The target is ribosomal protein L7Ae from Eubacteriaceae.

Target sequence: MDNEKFYSFLGLCQRAGQVVSGEVAVNLQIQKRKIHLIILAKDASDNTKKKYTYQSQKNKIPILIFGNKELLGRAIGKEYRALIGIKDKNMAINLINIQRINNIGGETRV

Starting nanobody, numbered sequentially along the chain: QVQLQESGGGLVQAGGSLRLSCAVSGITVSGAFMYWYRQAPGKQRELVAIIFMDGDTSYADSAKGRFTISRDNTKNTVYLQMDNLKPEDTAVYYCNAQKLIRLYWGQGTQVTVSS

Structure prediction before any mutation:
């Protein structure tokens, strides 16, 4: 179960104090340049996806579309969460690697 | 249409060097997060290196100190300089781009390191 590795490691990030969640906290930390990865639930609203795709481009922060609100929230010991920010750069890179191994996200080959 | 084309792979002796290239069209490399991945036979694809839009870089532990990712924005090309190659570096190497929420993959280039 490749998704379990992602959620388990996300839980480690939370216990290390390296996770922020929800729009207010994530926006604040993006402005402080403290975010190295944005994670959006696949079932986040289209408006939320558009907003944070733009924030990813504008602030040059990588973004993952992964999981769902219920599982993301559970992984960090909270209720439903559409939006998560990762503060530690090395932890962010590890999450990207886990997600890319699972081939989750949009893709186009030409 | 977005295209990523890797080149520069081949057969090299252990201790040797190769430089991989990823020529990109359809998007700019400076406007994307660019990655190198590799996949050895019978293994899962693994991250090797990242170059972020701001030019900062990061490396997997297996690549640190030996591999260097870089880009040339005027040629719209990303490179992986691989030094002190080892047989365990034998793999197909893939260029990967993330632009907005879309991912693009090249077809890969084979690197074979003989002992």

All structures and changes in binding described here were predicted by computer, not measured.

The first design was N96Q + R102T, both in the nanobody's CDR3. N96 had hydrogen-bonded to the target's helical R100, while R102 had no steady partner. Predicted binding was stronger, and this became the current lead. Q96 kept the hydrogen bond and also packed against R100, perhaps through its extra methylene, though the binder's Y35 and Y104 lost contacts. T102 only grazed the target's R109. Neither edit can be credited alone.

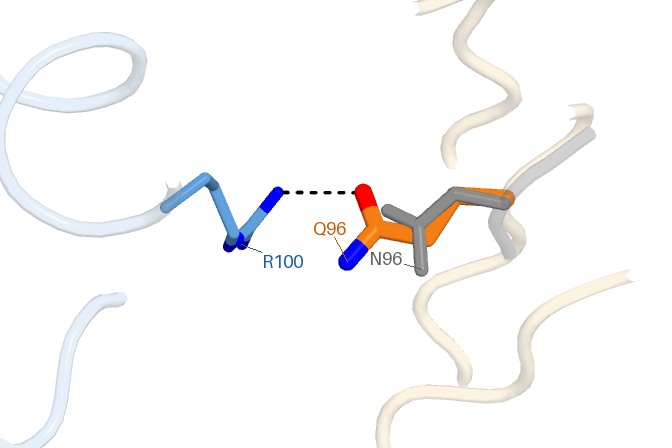
N96Q beside the target's R100, with the old side chain in gray, the new in orange and target residues in blue. The close-ups each come from a single predicted structure, whose polar contacts are dashed; the text goes by what most predictions agree on, which may be fewer bonds.

Next came L103Y, at a CDR3 leucine that lay against the target's R100. Predicted affinity decreased. The tyrosine both packed on and hydrogen-bonded to R100, and the binder's Y35 regained its bond to that arginine, so the contacts do not explain the loss.

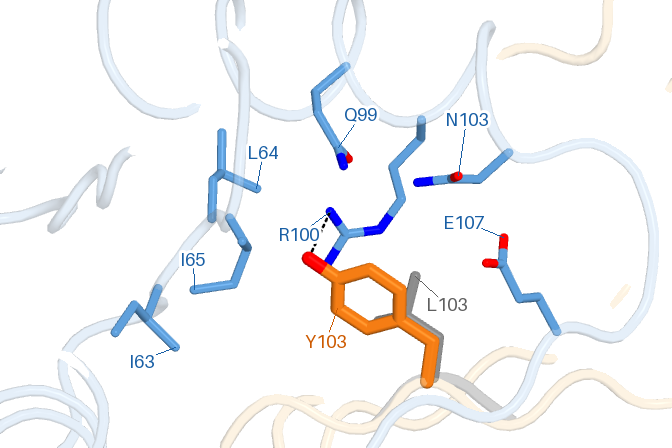
L103Y among target residues including I63, I65 and R100.

F33N + S58T changed a CDR1 phenylalanine that covered the target's K60, I61 and P62 loop, and a CDR2 serine resting on its I93. Predicted binding was much weaker, with no reliable pose. A small amide would probably cover that loop poorly, although S58T may have contributed.

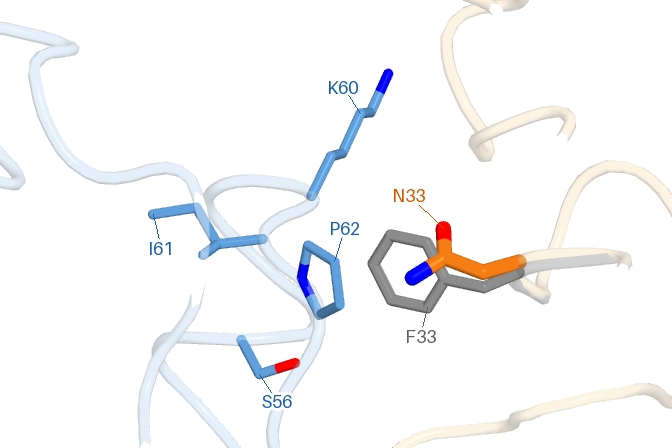
F33N, laid onto the earlier design's pose, near the target's S56, K60, I61 and P62.

T57S removed a methyl group from a CDR2 residue that only brushed the target's K89. Predicted binding weakened. Serine made the same marginal contact, but the binder's I50 lost its packing on the target's I93, and Q96 its packing on R100. The effect may have been indirect, through threonine's support of the local backbone.

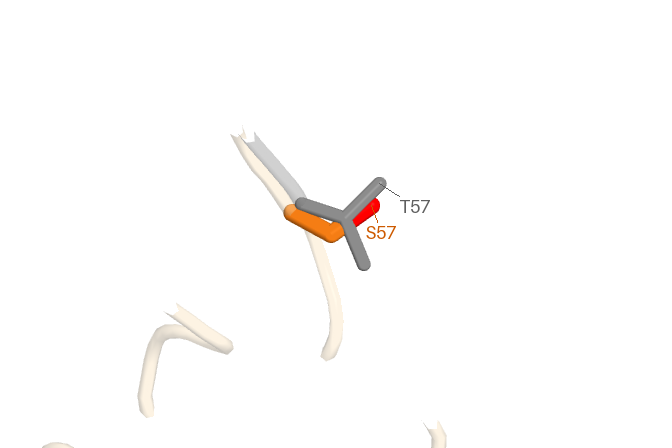
T57S, with no target residue close enough to be drawn.

In I101Q + Y104L, both in CDR3, the isoleucine had packed between the target's helical T53 and strand residue I65, while the tyrosine skimmed T108 and R109. Predicted affinity fell sharply, and no pose could be trusted. A polar amide in that largely nonpolar patch is a plausible cause, but the edits were not separated.

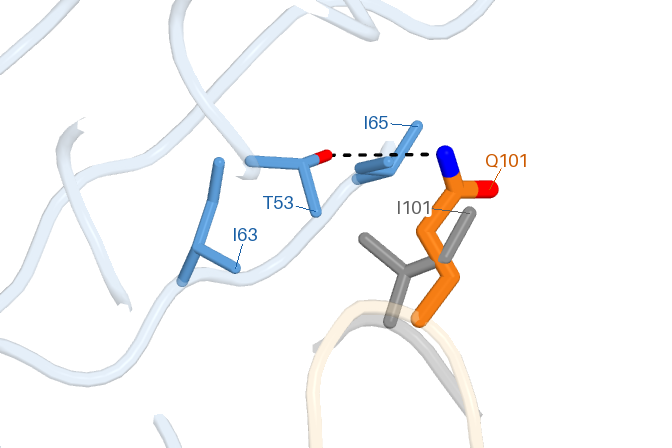
I101Q with the target's T53, I63 and I65.

Y35E put an acid in place of a CDR1 tyrosine that, in the current lead, lightly touched the target's P62, I96 and R100. The result was far weaker predicted binding and an uncertain pose. Despite the nearby arginine, the site may need the ring's bulk, and a charge beside proline and isoleucine could be costly to bury.

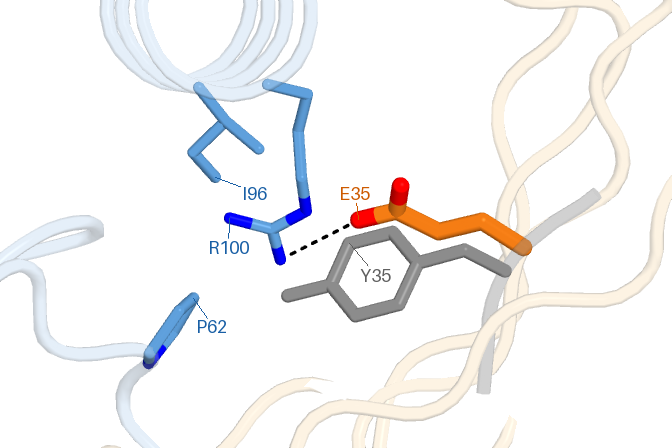
Y35E near the target's P62, I96 and R100.

L103I exchanged the leucine on the target's R100 for its isomer. Predicted affinity went down. Isoleucine still packed on the arginine, but the binder's framework Q44 lost contact with the target's I101. Branching closer to the backbone may have shifted the fit.

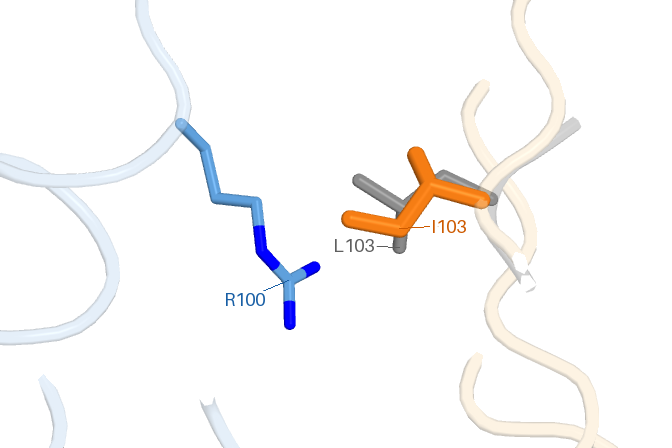
L103I against the target's R100.

L100G stripped the side chain from a CDR3 residue that had leaned on the target's T53 and Q57. Predicted affinity increased, making this the current lead. The glycine backbone hydrogen-bonded to Q57, and the binder's neighboring I101 added packing on the target's I63. Less bulk and more backbone freedom probably let the loop settle closer.

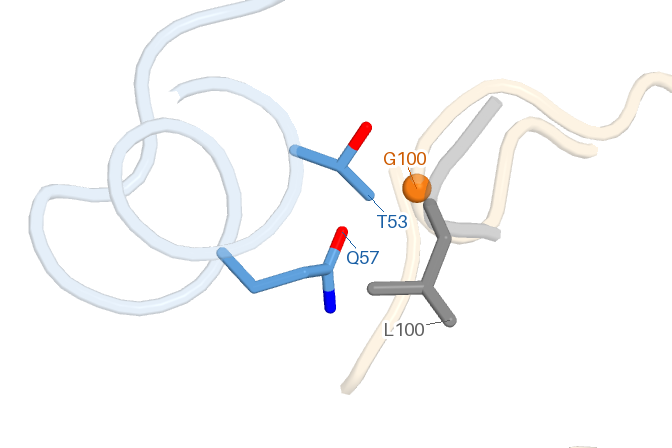
L100G beside the target's T53 and Q57.

With F52V, a small branched side chain replaced the CDR2 ring that packed on the target's P62 and K89. Binding was predicted to be weaker. Valine hardly reached K60 and P62, and although the binder's D54 picked up K60, its I50 and Q96 lost packing. Valine seems too short to span this surface.

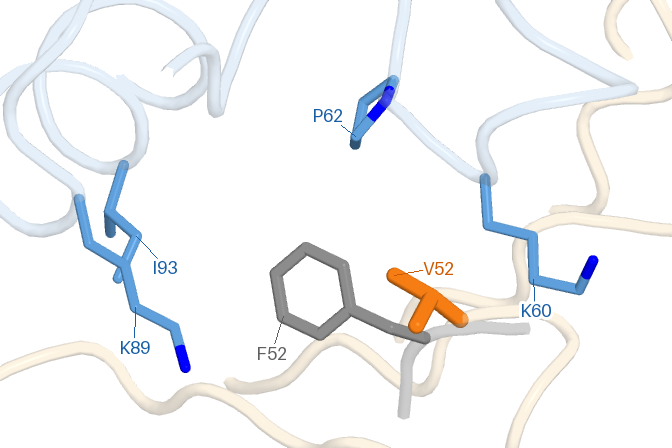
F52V with the target's K60, P62, K89 and I93.

Q98Y altered a CDR3 glutamine that hydrogen-bonded to both the target's I63 backbone and its R100. Predicted affinity dropped steeply, leaving no dependable pose. A bulky, rigid ring probably could not reproduce the amide's bridge between strand and helix.

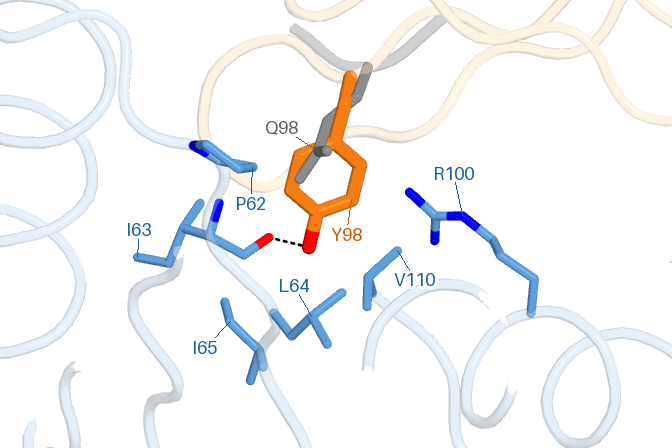
Q98Y among target residues including P62, I63, I65 and R100.

F33Y + T57H added a hydroxyl to the ring on the target's K60, I61 and P62, and enlarged the threonine at the fringe of its K89. Predicted binding was again much weaker, and the complex could not be placed with confidence. The hydroxyl may have crowded the target loop, or histidine may have disturbed CDR2.

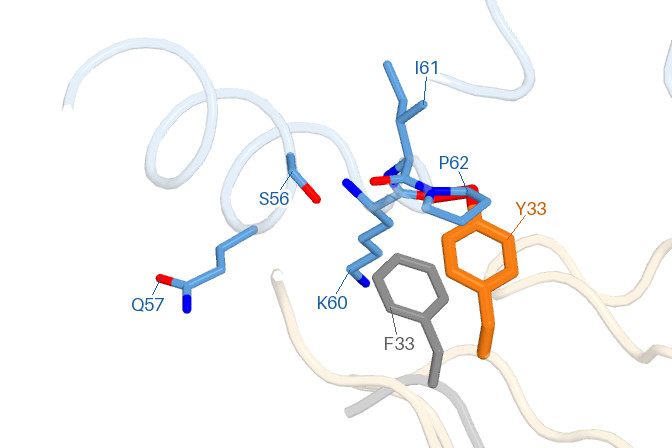
F33Y near the target's S56, Q57, K60, I61 and P62.

F52Y added a hydroxyl to the CDR2 ring lying on the target's P62 and K89. Predicted binding strengthened, and the design took over as the current lead. Tyrosine packed on the same two residues with no new hydrogen bond, so the contacts leave the gain unexplained. A polar tip may simply suit the lysine's surroundings.

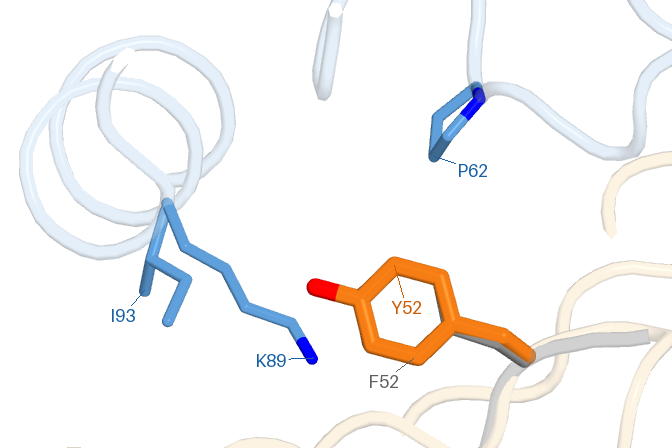
F52Y with the target's P62, K89 and I93.

Y52F + Q96N restored two starting residues, where tyrosine had covered the target's P62 and K89 and glutamine had bonded to and packed on its R100. There was a large decrease in predicted affinity. F52 kept both contacts and added I93, while N96 kept the hydrogen bond but lost the packing. Y52F undid the previous gain, and the shorter amide may have added to the cost.

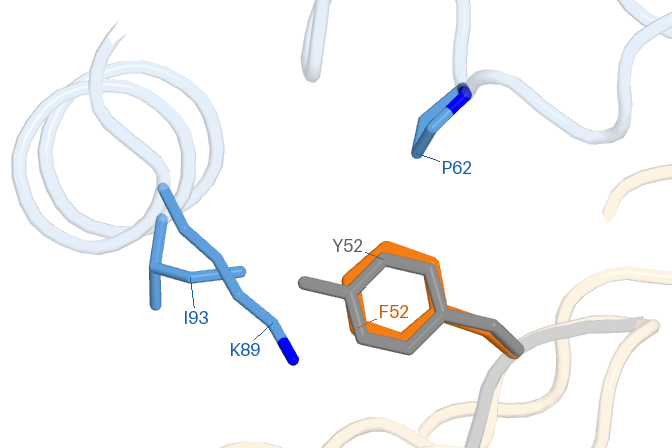
Y52F beside the target's P62, K89 and I93.

Y35H returned to the CDR1 tyrosine, which by now packed on the target's I96 and R100 and hydrogen-bonded to the latter. Predicted binding became far weaker. Histidine scarcely reached I96, and the binder's Q96 lost both its contacts with R100. Together with Y35E, this suggests that tyrosine's full length helps hold the arginine in place.

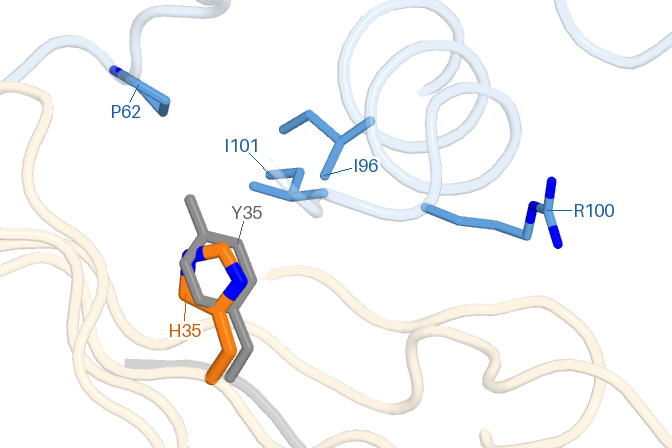
Y35H with the target's P62, I96, R100 and I101.

Y52F + T102V removed two hydroxyls, from the ring on the target's P62 and K89 and from a threonine just touching its T108. Predicted affinity decreased greatly. F52 packed as tyrosine had, and V102 had no lasting contact. Phenylalanine was already the less favored ring, and valine may have suited the CDR3 loop poorly, but the contacts do not account for so large a drop.

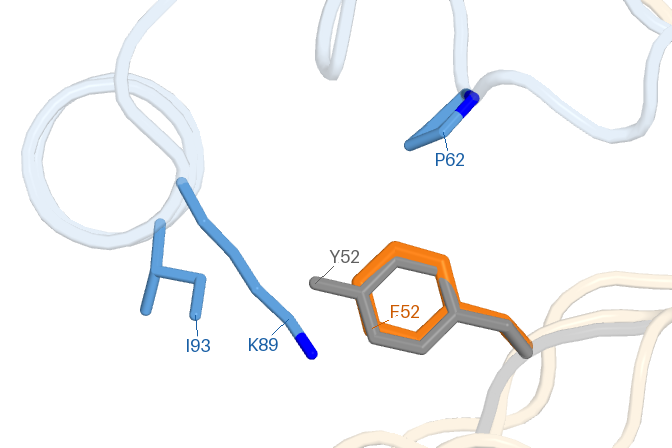
Y52F near the target's P62, K89 and I93.

G100T + L103S changed the glycine bonded to the target's Q57 and the leucine that packed on its R100 and made a backbone hydrogen bond with its T108. Predicted binding weakened greatly. T100 traded the bond for packing on T53 and Q57, much like the original leucine. S103 retained only a faint touch on T108, and the binder's Q96 lost packing on R100, though Y104 gained some on T108. Both edits plausibly hurt.

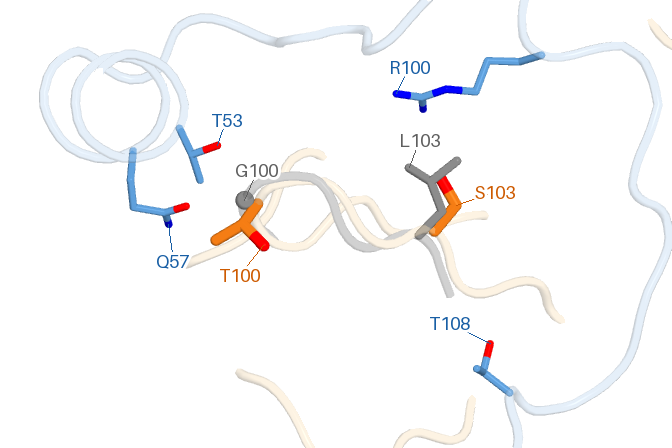
L103S and G100T with the target's T53, Q57, R100 and T108.

Q96E charged the glutamine that hydrogen-bonded to and packed on the target's R100. Predicted affinity was essentially unchanged, and the current lead stayed. Glutamate kept the packing and formed a salt bridge, whose benefit may have been offset by the cost of shedding water from the charge.

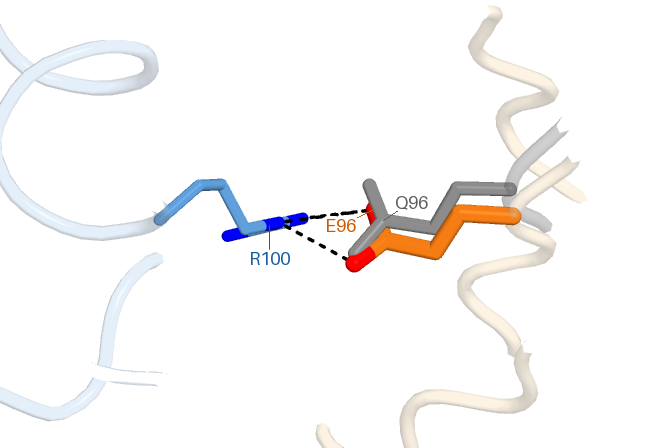
Q96E against the target's R100.

The best design carried N96Q + R102T + L100G + F52Y, with a confidently modelled interface and much stronger predicted binding than the starting nanobody.

Final sequence: QVQLQESGGGLVQAGGSLRLSCAVSGITVSGAFMYWYRQAPGKQRELVAIIYMDGDTSYADSAKGRFTISRDNTKNTVYLQMDNLKPEDTAVYYCQAQKGITLYWGQGTQVTVSS

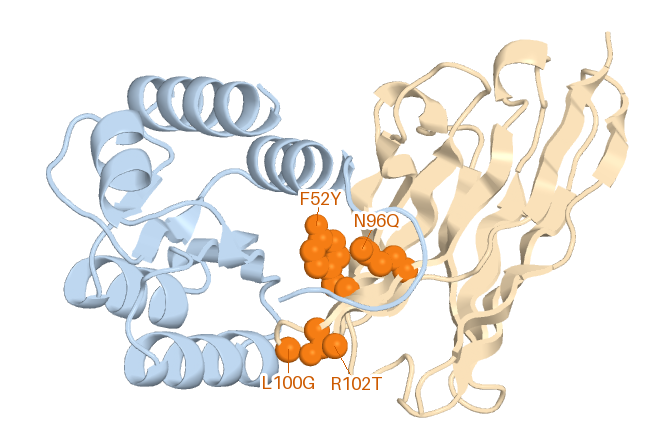
The final complex, with the target in pale blue, the binder in pale orange and side chains that differ from the start as orange spheres.

The predictions favor a binder that surrounds the target's R100 with tyrosine at 35, glutamine at 98, leucine at 103 and glutamine or glutamate at 96, backed by framework Y37. Along the target's stretch from K60 to P62 and across to K89, they favor aromatic rings: phenylalanine at 33, though it was only changed alongside other edits, and tyrosine at 52. The binder's D56 paired with K89 but was never varied. Near the target's T53, Q57, I63 and I65, the preferred arrangement is glycine at 100 followed by a hydrophobic residue such as isoleucine at 101.

The predictions argue against shortening the side chains at binder positions 35 and 52, putting a ring at 98 or 103, restoring bulk at 100, or assuming that a peripheral residue such as T57 is free to change. An extra hydrogen bond or salt bridge to R100 did not by itself raise predicted affinity, and fit around that arginine appeared to matter more.